# Fitting a minibinder to a four-helix bundle

How does a small protein grip a surface that is part grease and part charge? The site on our target, a bacterial four-helix bundle protein, mixes aromatic rings and aliphatic side chains with acids and bases. A binder has to shield the oily parts from water without stranding the charged ones.

The target sequence: MKITKFQDLEIWQLAIDLVILVYKLSNGVKFTRDFGLRDQVRRAVVSIVSNIAEGFEMNNNNDFIRFLRIAKGSTGEVKTQLIIAWRLNYISEAEFKDVLAKLDMLSLKIGKFISYLLSKRKNKEFTTR

The starting binder, 63 residues long: SEDEELKETAKQIIKLIKKSLKAVKEARALDPDGSMKDHLNKLVRVLKRARRKAQSIIDAIDS

Predicted starting complex, target first:
């Protein structure tokens, strides 16, 4: 297990909160009728939490980094799908700005955690040269 | 100590998993059609496996 700082748990907590937020947003009257977009965004936001948890299960940093990269990609999918929802007037500008800020913060924190894990791996690889 | 820090981290992960399982119950309530049932079931399985790993870390330190 390679959880080394309290802030690394923040990505898990924020991802959990985003699941509920996206489910509530996608239950809006107009949004819930677009089954395709609703199901896609729900699947993508759940994937963020699933990949963080699955990465934690792994016994090595390389696999953890791989799952974290998938989770980071899923934040981008949710963002794209919510941009579409906002352009279709399924969610308000205030709702969109709020969820977008949370997604951008999560994506940044996952990226910083990946960089931290890479720096630990790079030091070991350099030593074994 | 490094063991005490690891044990505390594992306890916090268990707390987050409990919050995540509560969030899944809420998501199921928001999905009455069950369109996401299989994906939510998979998430529960992953969360339960992660909980078992976190608990085994605590147990190993306490032994």
């Amino acid at each position: 297990m390679k959880i080394t700082k309290f802030q690394d748990l923040e990505i898990w907590q924020l991802a959990i909160d985003l699941v509920i937020l996206v489910y509530k947003l996608s239950n809006g009257v107009k949004f819930t009728r677009d089954f395709g977009l609703r199901d896609q965004v729900r699947r993508a936001v759940v994937s963020i939490v699933s990949n963080i948890a699955e990465g934690f299960e792994m016994n090595n940093n390389n696999d953890f980094i791989r799952f974290l990269r998938i989770a980071k990609g899923s934040t981008g999918e949710v963002k794209t799908q919510l941009i579409i929802a906002w352009r279709l007037n399924y969610i308000s500008e205030a709702e969109f700005k709020d969820v977008l800020a949370k997604l951008d913060m999560l994506s940044l924190k996952i990226g910083k955690f990946i960089s931290y894990l890479l720096s630990k791996r790079k030091n070991k690889e350099f030593t074994t040269r | 100590s490094e063991d005490e820090e690891l044990k505390e981290t594992a306890k916090q992960i268990i707390k987050l998993i409990k919050k995540s399982l509560k969030a899944v119950k809420e998501a199921r309530a928001l999905d009455p059609d069950g369109s996401m049932k299989d994906h939510l079931n998979k998430l529960v399985r992953v969360l339960k496996r992660a909980r078992r790993k976190a608990q085994s870390i605590i147990d190993a330190i306490d032994s």

The binder presents two helices joined by a loop. Each candidate carries one or more swaps and is compared with the baseline, the best design so far. All the structures and binding effects here come from computer prediction, and none from measurement at the bench.

## I57Q

We begin with I57Q, which is predicted to be advantageous. Neither side chain at this spot in the binder's second helix keeps a steady hold on the target, so contacts do not explain the gain. Glutamine may simply suit a position facing water. This candidate becomes the baseline.

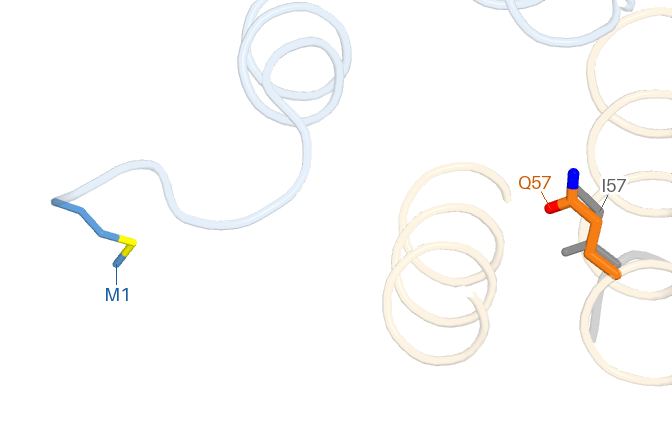
I57Q near target M1, with the old side chain gray, the new one orange and target residues blue. Dashes in these pictures mark polar contacts in a single prediction; the discussion ignores those that don't recur across predictions.

## E26Q

E26Q, in the first helix, is predicted to weaken binding. The binder's glutamate lies against target I20 and forms a salt bridge with target K24. Glutamine, nearly the same shape but neutral, keeps the first contact and loses the second, which suggests that the charge matters. We keep E26.

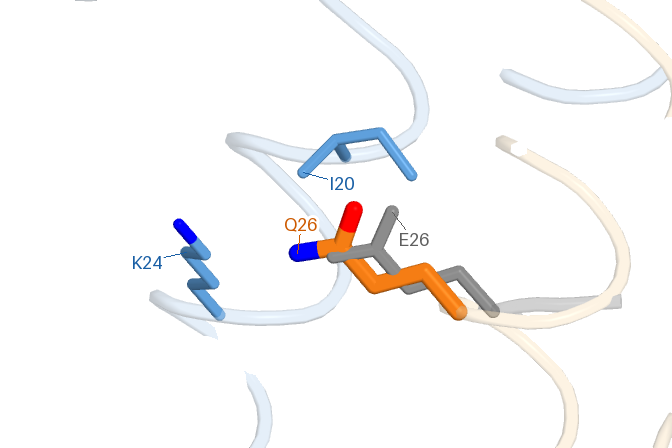
E26Q beside target I20 and K24.

## R49H

With R49H, predicted binding is much weaker. The binder's arginine, in the second helix, forms a salt bridge with target E57; the shorter, mostly neutral histidine offers a hydrogen bond instead. Elsewhere, binder I13 loses target W12, while binder A50 and K53 lose contacts with target F56. A shorter reach may unsettle this whole end of the interface. The baseline stands.

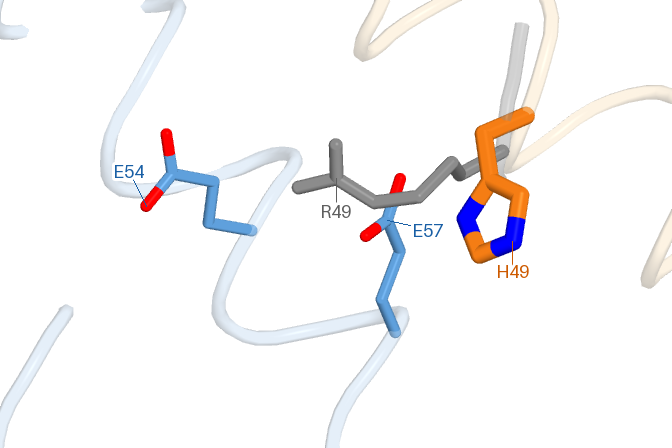
R49H with target E54 and E57.

## I13L, L47W and K53L

Together, I13L, L47W and K53L score far below the baseline, and the model cannot place the binder reliably. In the baseline, binder I13 nestles among target L9, W12 and F56, binder L47 grazes target W12, and binder K53 hydrogen-bonds to target N59 and the nearby backbone. Leucine cannot supply those bonds, and tryptophan may crowd its neighbors, but we cannot divide the blame. All three are dropped.

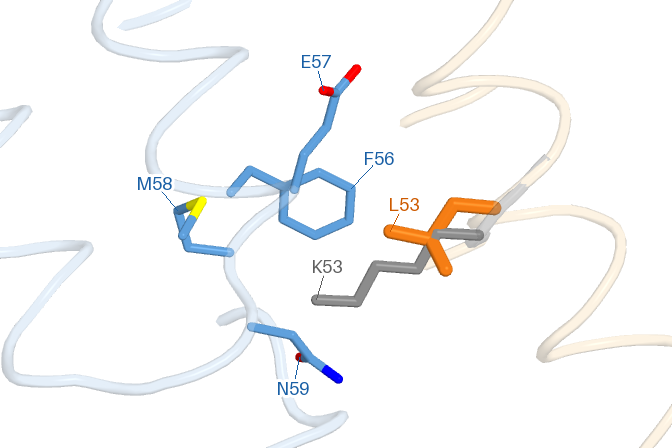
K53L with target F56, E57, M58 and N59.

## T9A, L30I and R49N

The combination T9A, L30I and R49N is predicted to be severely damaging, again leaving no trustworthy arrangement to inspect. Binder T9 only brushes the target, whereas binder L30 rests on target Y23 and binder R49 pairs with target E57. Shortening position 49 echoes the histidine result, though any of these swaps could contribute. None is retained.

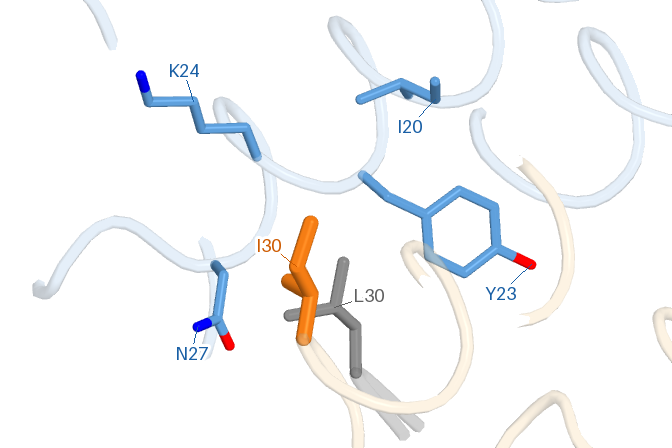
L30I near target I20, Y23, K24 and N27.

## M36F and L43V

Pairing M36F with L43V gives a far poorer predicted binder, whose placement is uncertain. In the baseline, the binder's loop residue M36 lies along target R42 and R43, and binder L43 covers target V46, V49 and S50. A stiff ring may fit the first site badly, or valine may underfill the second. The baseline is unchanged.

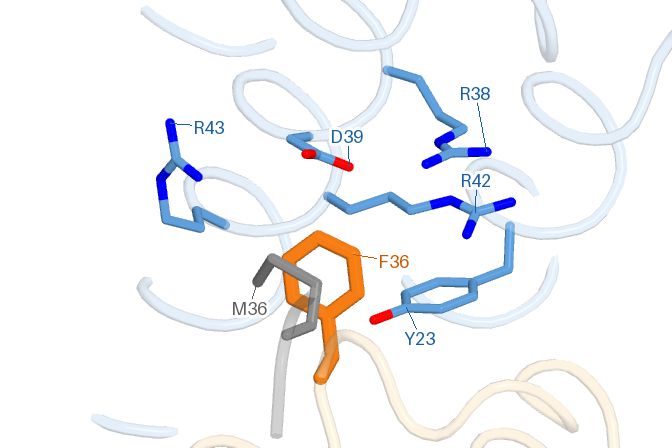
M36F among target Y23, R38, D39, R42 and R43.

## H39N

H39N is predicted to strengthen binding. Histidine, early in the binder's second helix, touches target R43; the smaller asparagine touches target V46 as well. The loop adjusts, with binder S35 gaining a hydrogen bond to target R38 and binder M36 trading target R43 for D39. Some contacts with target F56 lapse, but the smaller residue plausibly seats this region better. We carry N39 forward.

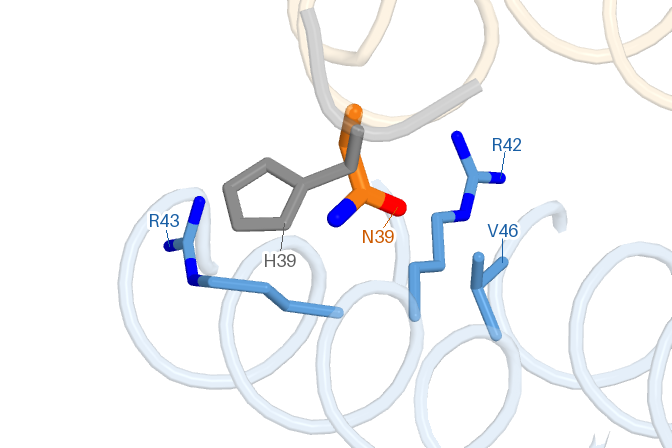
H39N with target R42, R43 and V46.

## L40A

Next door, L40A scores far below the new baseline. The binder's leucine makes only glancing contact with target Y23 and V46, yet with alanine the model finds no dependable complex. Such light contacts hardly explain that; perhaps the leucine supports the binder's own fold. L40 stays.

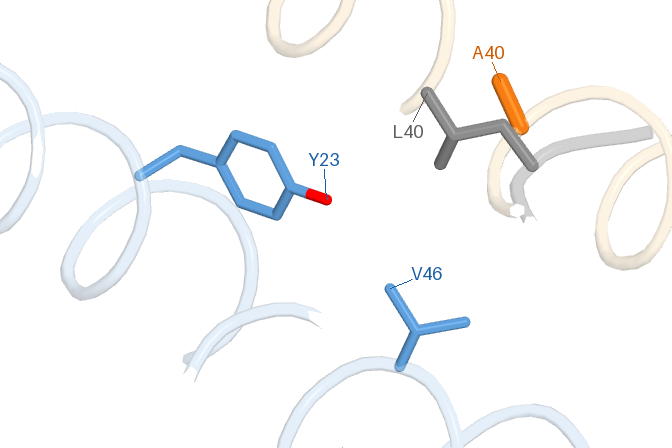
L40A near target Y23 and V46.

## E5D, T9Y and R49K

E5D, T9Y and R49K together make a better predicted binder. In the first helix, D5 gains a salt bridge with target K5. Where threonine only skimmed target I3, binder Y9 spreads over target M1, D8, L9 and F56 and hydrogen-bonds to D8, as suits an oily ring with a polar tip.

Binder K49 still lies against target E57 but gives up arginine's salt bridges to target E54 and E57, so those bridges are evidently dispensable in this combination. No single swap can claim the gain, and all three enter the baseline.

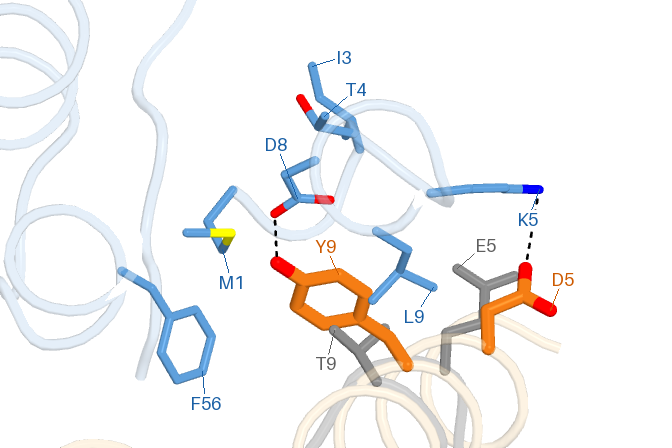
T9Y and E5D with target M1, I3, T4, K5, D8, L9 and F56.

## L30A

Predicted binding is far weaker with L30A, at the end of the first helix. Alanine still touches target Y23, and new contacts appear, including a backbone hydrogen bond to target R42. However, binder E26 loses target I20 and K24, and binder D31 loses its salt bridge with target R42. Leucine's bulk and shape may hold this stretch in position, so we keep it.

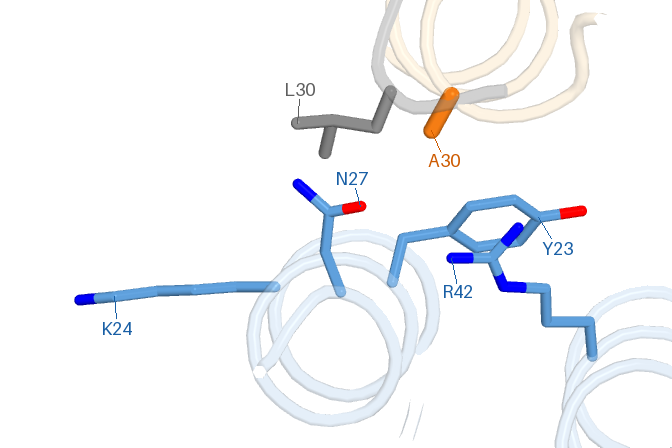
L30A with target Y23, K24, N27 and R42.

## L6V and E26R

L6V with E26R is predicted to be damaging. Binder V6 merely grazes target K5, where leucine had no lasting contact. Binder R26 still reaches target I20, but now puts a positive charge beside target K24. Repulsion is the likelier culprit, since removing the negative charge alone was already unfavorable. Neither swap is kept.

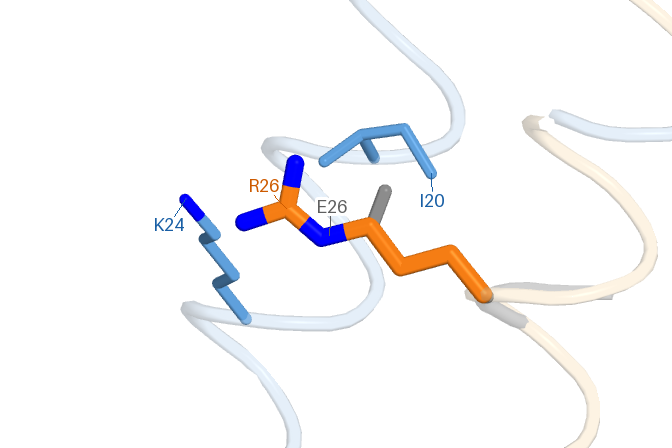
E26R beside target I20 and K24.

## Y9Q, A27S and L47N

The candidate with Y9Q, A27S and L47N is a much poorer predicted binder. Binder Q9 touches target I3 in place of tyrosine's broad patch. Binder S27 keeps alanine's contact with target Y23, but N47 only skims target W12, where leucine sat firmly. Binder S20 also loses its hydrogen bond to that tryptophan. Together, these polar replacements probably cover the oily surface less well, and we discard them.

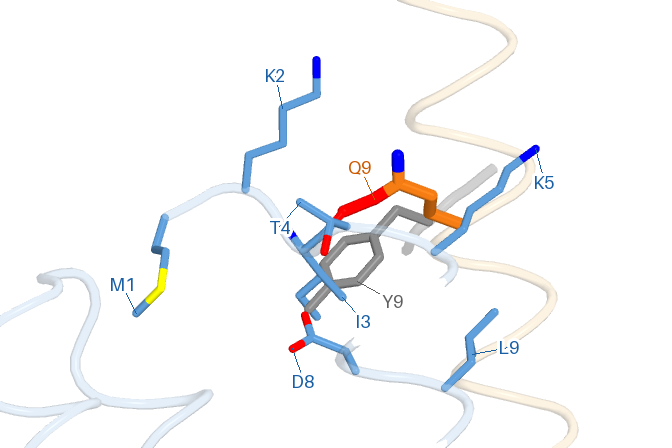
Y9Q with target M1, K2, I3, T4, K5, D8 and L9.

## E2D and M36F

E2D plus M36F scores below the baseline. Binder position 2 has no regular partner on the target either way. Binder F36 keeps methionine's contacts with target D39 and R42 but misses R43, and binder S35 loses its hydrogen bond to target D39. Flexible methionine may follow this surface better than a ring can. We leave both swaps behind.

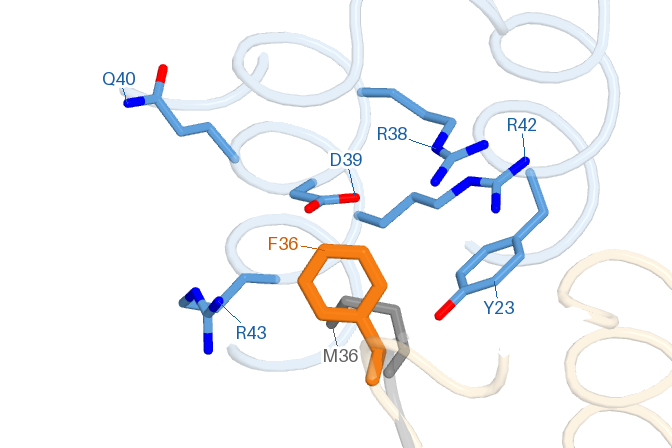
M36F with target Y23, R38, D39, Q40, R42 and R43.

## E2D and M36R

Combining E2D with M36R is also predicted to weaken binding. Binder D2 remains uninvolved, while R36 loses all of methionine's steady contacts, possibly repelled by target R42 and R43. Because E2D appears in both candidates, we cannot rule out a cost from it. The baseline holds.

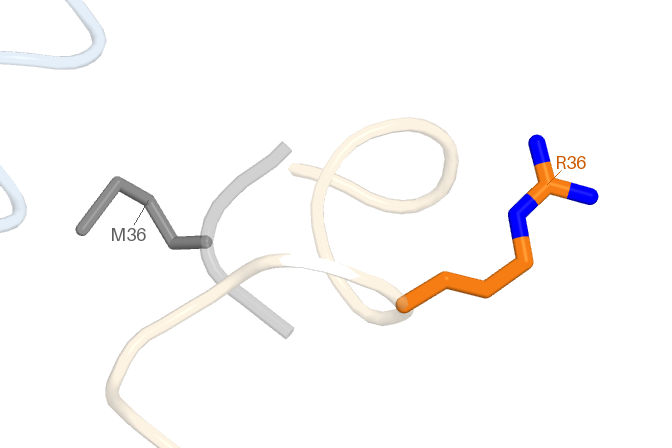
M36R, with the old binder laid onto the new pose and no target residue close enough to draw.

## I13L and K53G

With I13L and K53G, predicted binding is weaker. Binder L13 keeps target L9 and W12 but loses F56. Glycine at 53 gives up lysine's hydrogen bonds to the backbone of target F56 and M58, along with its contact with target E57, and may loosen the helix too. Binder A50 also leaves target F56. Either swap could weaken the hold on that ring, and neither is adopted.

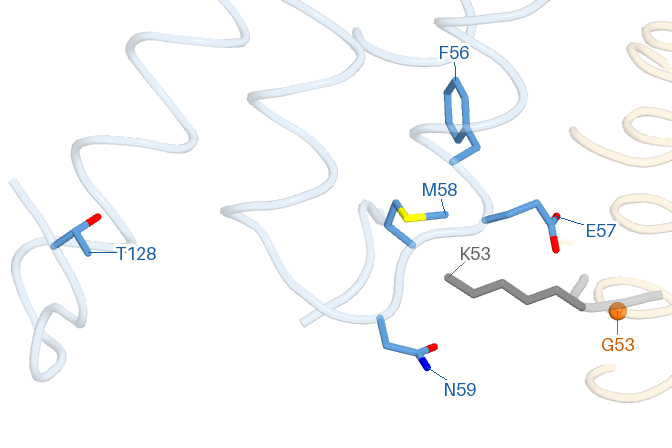
K53G with target F56, E57, M58, N59 and T128.

## L16I and L43F

L16I with L43F scores above the baseline. Binder I16 touches target L9, W12 and Q13, just as leucine did. Binder F43 retains target V46, V49 and S50 and extends to the target's I16, while binder A23 and N39 also gain contacts. The larger ring plausibly fills this mostly hydrophobic patch better, although it is never tested alone. Both swaps join the baseline.

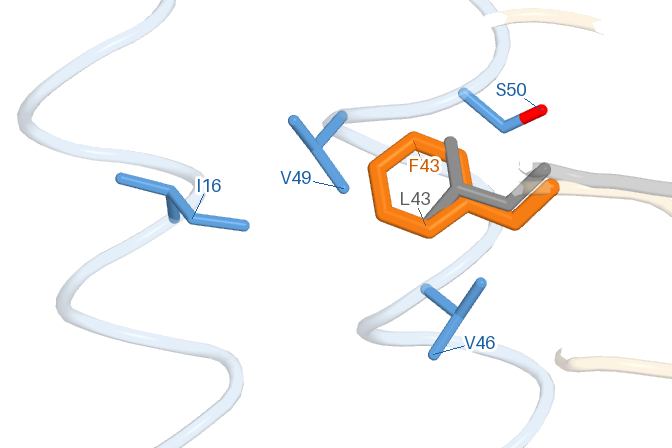
L43F against target I16, V46, V49 and S50.

## S35Y

S35Y, in the loop, is predicted to be strongly damaging. The binder's serine hydrogen-bonds to target D39, whereas tyrosine only brushes target F35, R38 and D39. Binder N39 also loses target R43. The ring seems too large to place its hydroxyl where serine does, so S35 remains.

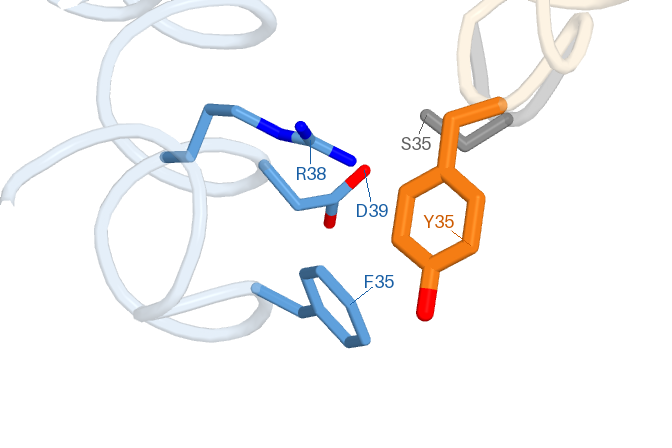
S35Y near target F35, R38 and D39.

## What this target asks of a binder

The best design carries E5D, T9Y, L16I, H39N, L43F, R49K and I57Q. It is a far better predicted binder than the start, with a confidently modelled interface.

Its sequence: SEDEDLKEYAKQIIKIIKKSLKAVKEARALDPDGSMKDNLNKFVRVLKKARRKAQSQIDAIDS

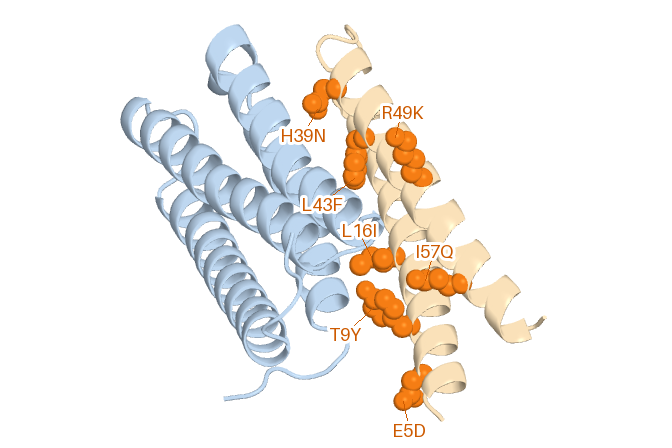
The final complex, with the target pale blue, the binder pale orange and side chains that differ from the start as orange spheres.

The predictions favor hydrophobic cover along the target's helices. Binder Y9, I13, I16 and I17 cover the patch formed by target L9, W12 and F56. Binder F43 spans target I16, V46 and V49, and binder L30 rests on target Y23. Several of these choices are supported only in combination.

Around that cover, they favor well-placed polar groups: an acid at binder 26 for target K24, a small hydroxyl at 35 for target D39, and a compact amide at 39. The best design also pairs binder D5 with target K5, keeps flexible methionine at 36, and uses long, basic side chains at 49 and 53 near target E57 and the adjoining backbone.

They argue against shrinking binder L30 or L40, adding bulk at 35, putting rings or positive charge at 36, removing the negative charge at 26, and making the hydrophobic face polar.